The starting design was an 82-residue minibinder set against ClpS, the ATP-dependent Clp protease adaptor protein from Gammaproteobacteria.

Target: MNFVVYVLESFFAMAPEVAQRIMLEIHNKGEGICGVFSKQIAETKVTCVNDFSKENQHPLICTMQKE

Starting design: MPAPPSPEDERREIERFYELADRYAEELNREILEEGADGAGDEDELARLFRRAVLSNPEARRLLRRYPREFREYLAVLIRFR

Backbone model:
Amino acid sequence: MNFVVYVLESFFAMAPEVAQRIMLEIHNKGEGICGVFSKQIAETKVTCVNDFSKENQHPLICTMQKE
Amino acid sequence: MPAPPSPEDERREIERFYELADRYAEELNREILEEGADGAGDEDELARLFRRAVLSNPEARRLLRRYPREFREYLAVLIRFR
Repeated sequence: MNFVVYVLESFFAMAPEVAQRIMLEIHNKGEGICGVFSKQIAETKVTCVNDFSKENQHPLICTMQKE
Repeated sequence: MPAPPSPEDERREIERFYELADRYAEELNREILEEGADGAGDEDELARLFRRAVLSNPEARRLLRRYPREFREYLAVLIRFR
């Protein structure tokens, strides 16, 4: 729980109450939308979050969806 | 017929397009963060709202018409468990 909230706060600049809401959405719906970004920024966020999750042996996966 | 833009001019126009699109994406993201995911709906609705916001600006419309490939490179970012 704290890991997901930390990622949302740190990598997506979310306020704590927003991060907790998105974390619950991930649990309830299987995924949560973090925002819309340019491809370069989206790729950076996906890479950074996934690397951080792997370093911490956490099952969190960040992806980007093409329109 | 005017000469085609130089590579430097084209790059400058694309940079300006990204600046405008980033501003609209930032505003949409702020609305999501303040209202929550229920207010924004699913990713299809998010993409539709983003396009509507960009298309409401005449300069953005002109740049989108000229650089449609660059616009298609705005992406929703999602988190899930493995």

The binder's C-terminal strand paired with the target's sheet, laying V77, I79 and F81 into a hydrophobic groove lined by target F12, I26, F37 and L60. Two binder helices met the sheet beside it, where N29 hydrogen-bonded to the backbone of target V36 and R51 formed a salt bridge with target E67. All structures and effects on binding here are a model's presumably reasonable estimates, and none was measured.

The first design combined A25F in helix 1 with A47K in helix 2. A25 had grazed target V36, and A47 had rested on target E67. Under these edits, predicted binding was unaffected, and neither was kept. F25 reached target F37, while K47 only brushed target Q65, K66 and E67, forming no salt bridge.

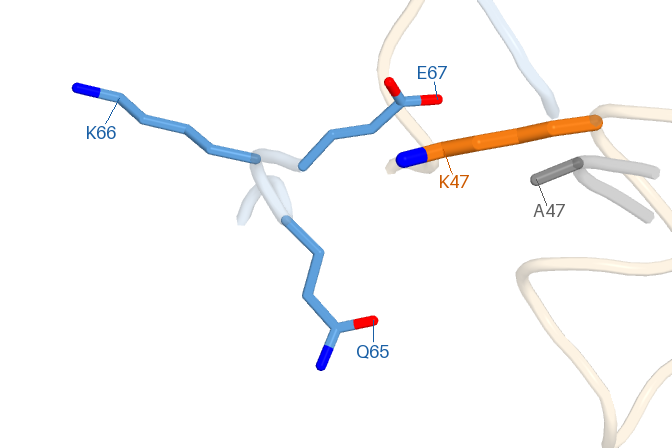
A47K beside target Q65, K66 and E67, with the old side chain gray, the new one orange and target residues blue. The close-ups each come from a single predicted structure, whose polar contacts are dashed; the description keeps to bonds found in a majority of the models.

Next came L33Q and L75F. L33, in helix 1, had touched target M14 and V18; L75, just before the strand, had lain against target K39, A42 and M64 through K66. For this binder, the pair was predicted to help binding, and the design became the current lead. Q33 kept its neighbors and added a backbone hydrogen bond to target R21. F75 lost target A42, while Y74 gained a backbone bond to target E67. The added bonds may have helped, but neither edit could be credited alone.

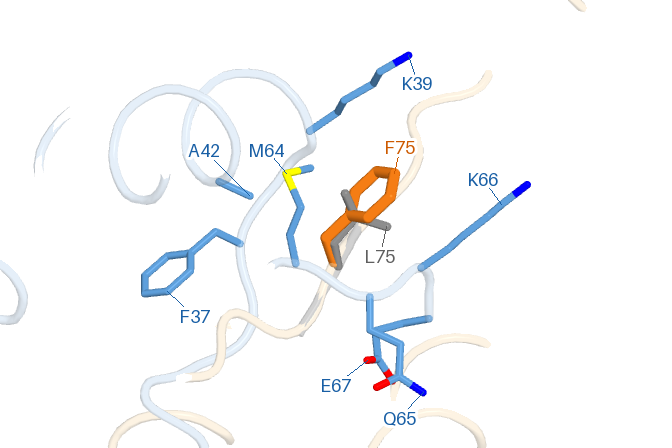
L75F among target F37, K39, A42 and M64 through E67.

I32L altered a helix 1 residue that had leaned on target I33. Should the binder carry it, affinity was expected to fall. L32 made a backbone bond to target R21 but left target I33, and Q33 lost target M14. Isoleucine's branching probably fitted the sheet surface better.

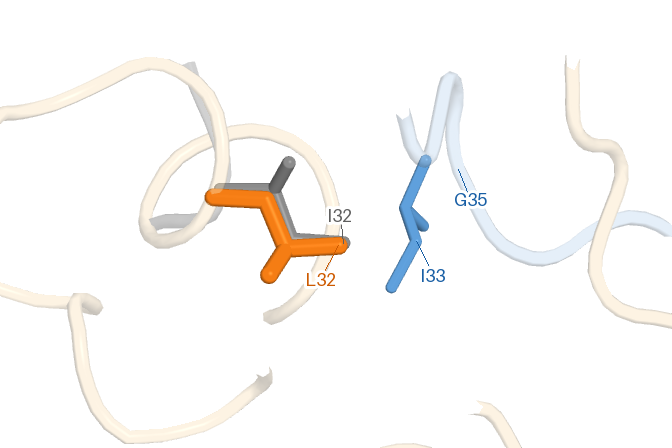
I32L near target I33 and G35.

A76L enlarged a strand residue whose backbone had bonded to target Q65 and E67. After this edit, the binder was predicted to bind more loosely. L76 reached target I33, but the bond to target E67 disappeared, as did Q33's contact with target M14. The added bulk may have disturbed the seating of the strand.

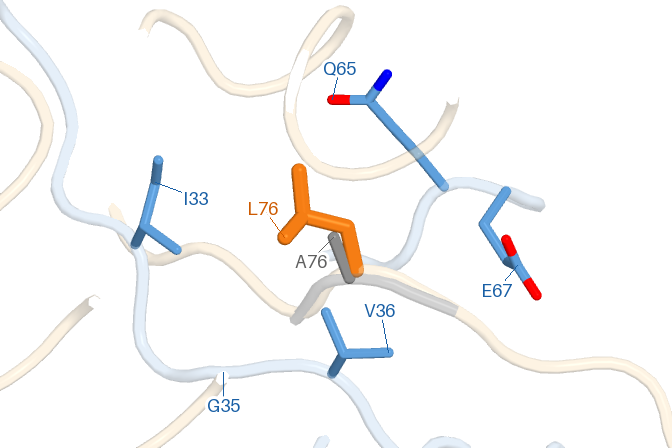
A76L with target I33, G35, V36, Q65 and E67.

A47F returned to the helix 2 alanine beside target E67. This variant's computed affinity increased, and it became the current lead. F47 spread across target V36, K66 and E67, plausibly covering surface that alanine could not reach. The pose also shifted, bringing Y18 onto target S38, K39 and Q40. From here on, the strand sat two residues out of its original register, with F81 where I79 had been, so the gain may have reflected the whole rearrangement.

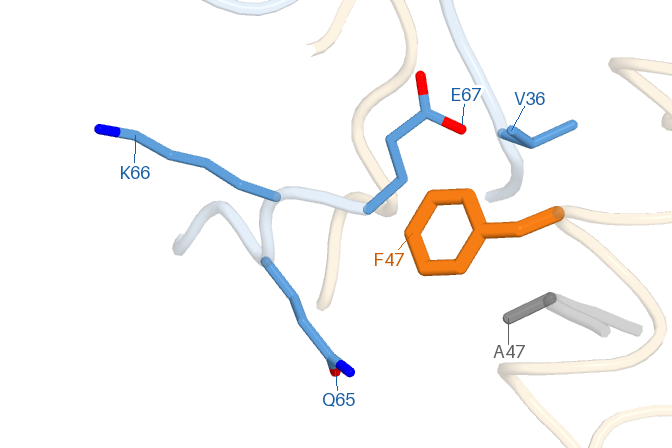
A47F against target V36, Q65, K66 and E67.

D22L and F50Y were made together. D22, in helix 1, had hydrogen-bonded to target S38 and touched target I41; F50, in helix 2, had rested on target V36. The variant was modelled as binding far less tightly than the current lead. Neither new residue held a stable contact, and Y18 left the target. Leucine cannot replace aspartate's hydrogen bonds, and tyrosine's hydroxyl may have suited the nonpolar patch poorly, so either edit could have been responsible.

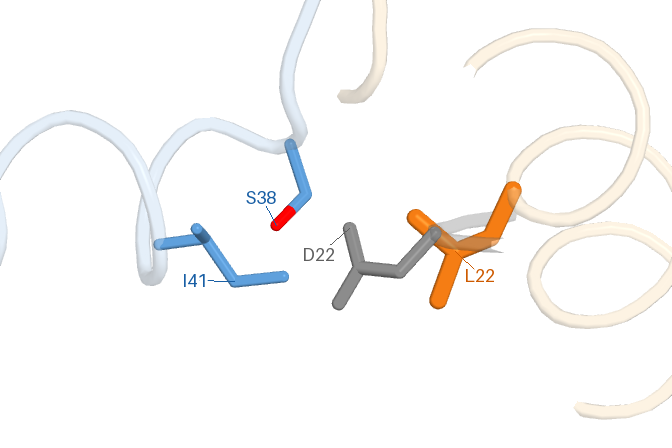
D22L near target S38 and I41.

The following design paired R51Y with F81M. R51 had made the salt bridge to target E67, and F81 had occupied the groove among target L8, F12, I26, C34, L60 and C62. Under these edits, predicted binding was far worse. The model could not place the binder reliably, leaving no new contacts to read. Losing the charge pair, putting a flexible chain in the groove, or both might explain it.

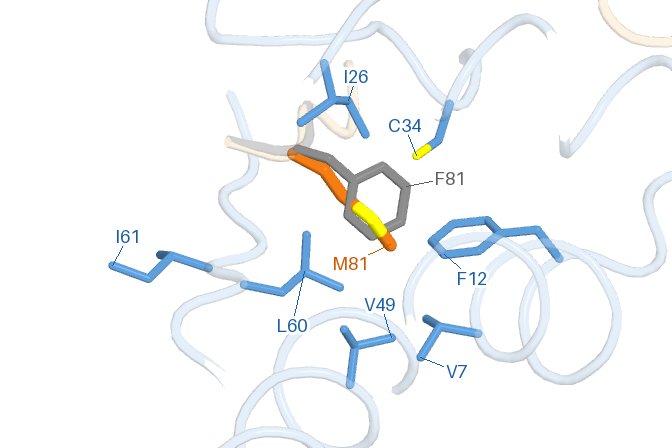
F81M with target V7, F12, I26, C34, V49, L60 and I61.

R82H changed the last residue, which had touched target E31 and paired with the backbone of target I61. For this binder, the edit was computed to be binding-neutral and was not kept. H82 retained both interactions and added a hydrogen bond to target T63, while N29 lost its packing against target V36. The backbone pairing probably mattered more than the side chain.

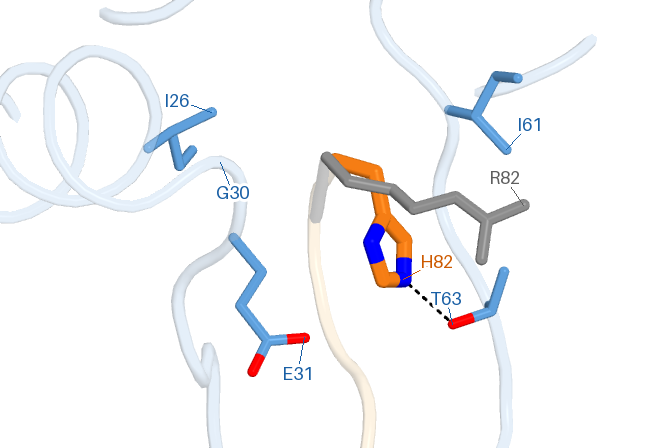
R82H near target I26, G30, E31, I61 and T63.

A25L enlarged the alanine that lightly touched target V36 and F37. With leucine there, affinity was expected to fall sharply. No dependable binding arrangement emerged. Crowding in the shifted pose was possible, but size alone was an incomplete explanation, since phenylalanine had been tolerated alongside A47K in the earlier pose.

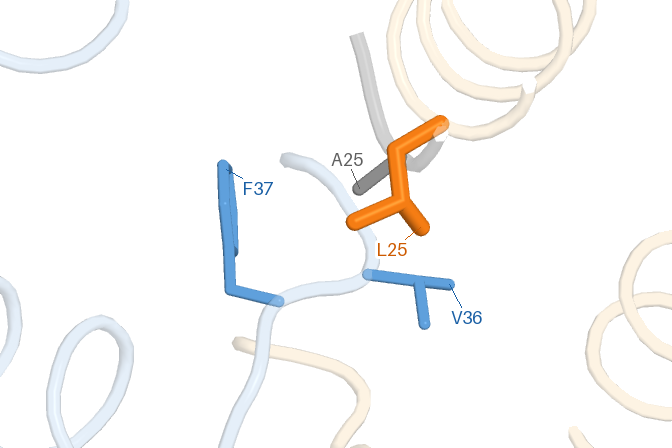
A25L beside target V36 and F37.

E70Q removed a charge from helix 4, where E70 had formed a salt bridge and a backbone bond with target K39. After the edit, the model suggested looser binding. Q70 only skimmed that lysine, and D22 lost its bond to the backbone of target S38. With a side chain so similar in shape, the missing charge was the likely cause.

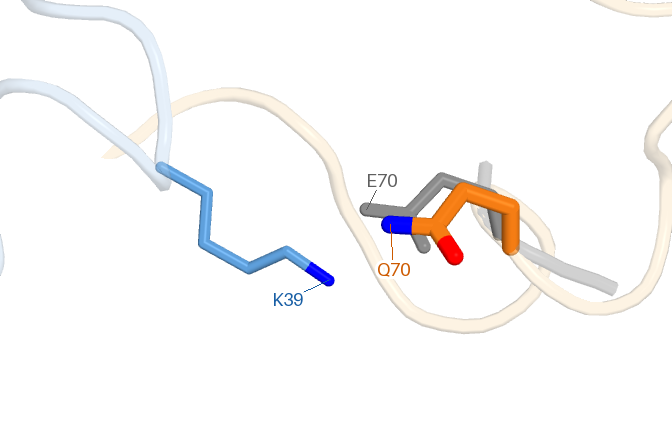
E70Q next to target K39.

A25S put a hydroxyl on the alanine facing target V36 and F37. The variant's predicted affinity was maintained, and the current lead stood. S25 hydrogen-bonded to the backbone of target V36, but D22 lost its bond to the backbone of target S38 and N29 its packing on target V36. Gains and losses may have cancelled.

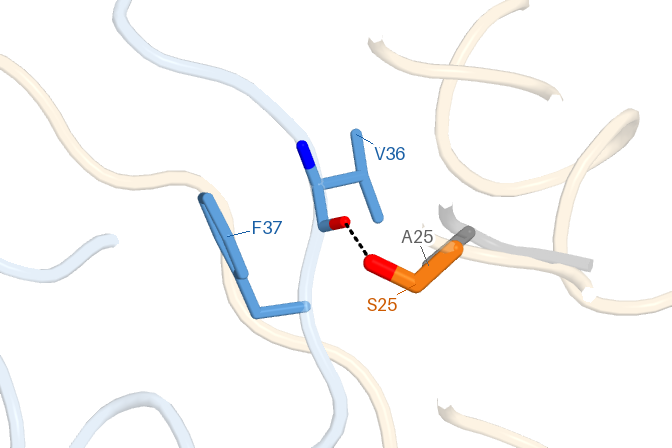
A25S beside target V36 and F37.

E15R reversed the charge of a helix 1 residue in marginal contact with target Q40. The variant was predicted to bind about as tightly as the current lead and was set aside. R15 found no lasting partner, suggesting that this peripheral position contributed little.

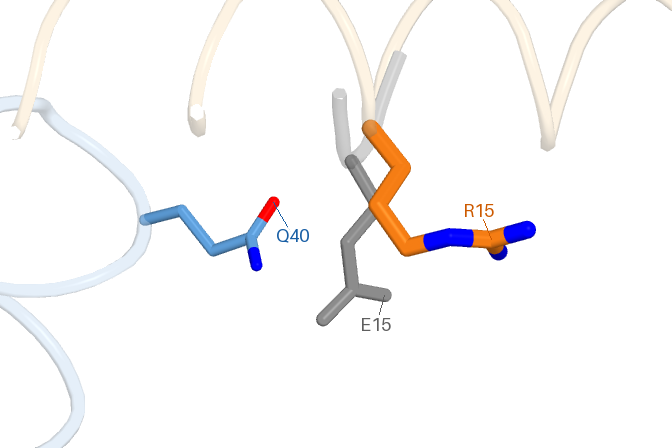
E15R near target Q40.

L28M came together with V77T. L28, in helix 1, had touched target V36, while V77 had paired with the backbone of target F37 and nestled against target K39, A42 and M64. Under the two edits, computed binding was much worse. The binder's position became too uncertain to assign contacts. Threonine would put a hydroxyl into a largely nonpolar site, although the more flexible methionine could also have been to blame.

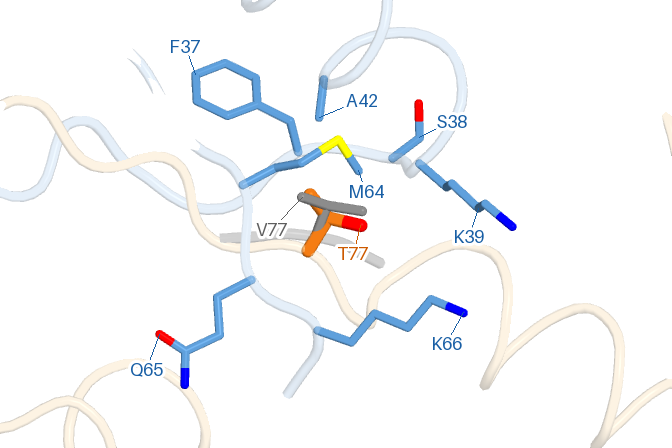
V77T among target F37, S38, K39, A42, M64, Q65 and K66.

R80P fell within the strand, where R80 had touched target I33, paired with the backbone of target T63 and hydrogen-bonded to target Q65. For this binder, the edit was predicted to hinder binding. The pose moved, P80 settled against target G32, I33 and C34, and Y18 came away. Proline lacks a backbone NH, which probably prevented the previous pairing.

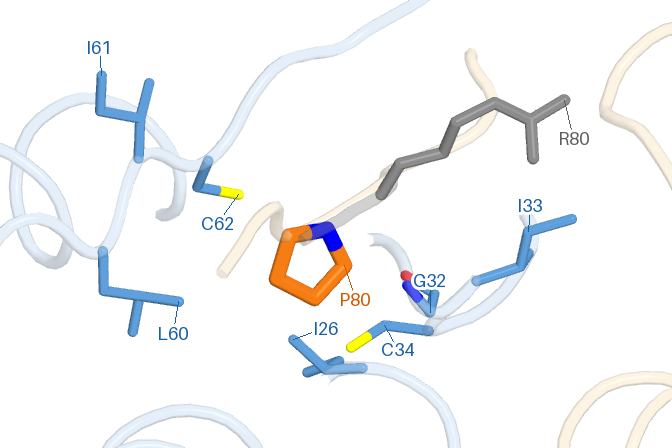
R80P with target I26, G32, I33, C34, L60, I61 and C62.

F81L changed the groove residue surrounded by target L8, F12, I26, C34, L60 and C62. With this edit, affinity was expected to rise, and the design became the current lead. L81 kept those neighbors except target F12. Elsewhere, I79 reached target K45, R80 touched target G32, and E43 hydrogen-bonded to target Q65. A compact, branched side chain may have let the strand settle better than the ring or, possibly, the flexible methionine tried with R51Y.

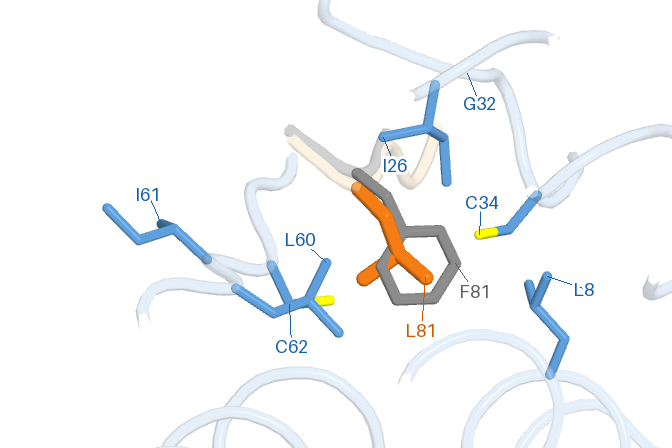
F81L among target L8, I26, G32, C34, L60, I61 and C62.

A53R altered a helix 2 residue that had no consistent contact with the target. After the edit, the binder was predicted to bind more tightly, and this became the current lead. R53 had no such contact either, so the interface did not explain the gain.

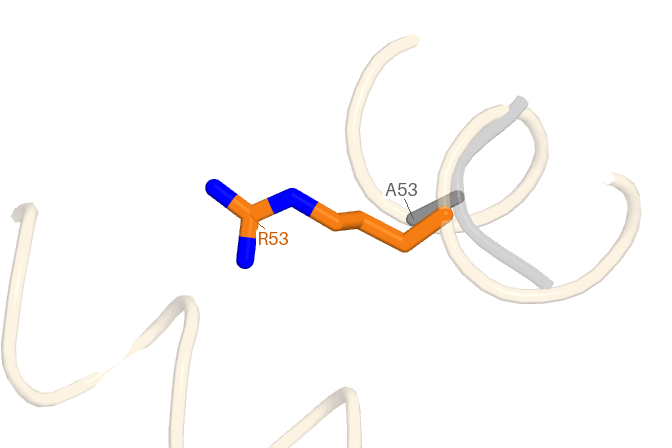
A53R, with no target residue close enough to be drawn.

E26A trimmed a helix 1 residue that also lacked a regular target partner. The variant's modelled affinity was maintained, and the edit was not adopted. A26 stayed clear of the target, and although E15 lost a hydrogen bond to target Q40, that apparently cost little.

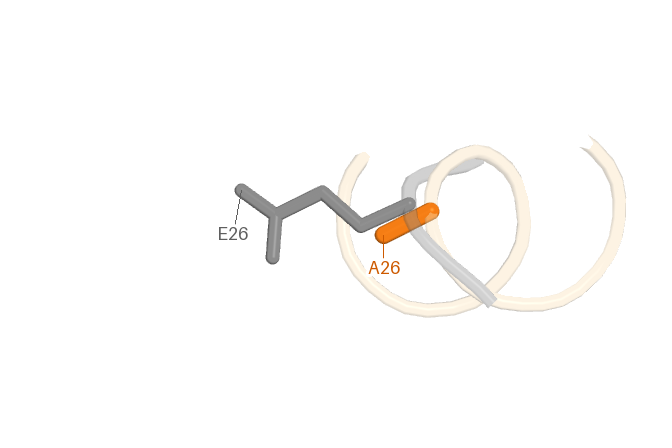
E26A, with no target residue near enough to be shown.

The best design overall carried L33Q, A47F, A53R, L75F and F81L. Its interface was modelled with confidence, and its predicted binding was far better than that of the start.

Final design: MPAPPSPEDERREIERFYELADRYAEELNREIQEEGADGAGDEDELFRLFRRRVLSNPEARRLLRRYPREFREYFAVLIRLR

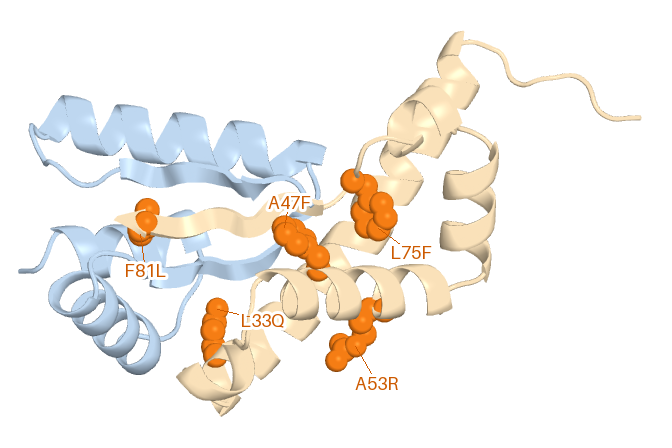
The whole final complex, with the target pale blue, the binder pale orange and side chains that differ from the start as orange spheres.

Against this target, the predictions favored a binder strand with uninterrupted backbone pairing and branched hydrophobic side chains: V77 against target A42 and M64, I79 against target F12, F37 and V46, and L81 against target L8, I26 and L60. Beside the strand, they favored an aromatic ring at binder position 47 over target V36 and E67, and an acid at 70 for target K39. D22 at target S38, F50 and L28 at target V36, and R51 at target E67 also looked worth keeping, though each, like V77, was changed only as part of a pair. Binder positions 15, 26 and 82 tolerated the edits tried. The predictions argued against proline at 80, leucine at 25, 32 or 76, and removing the charge at 70.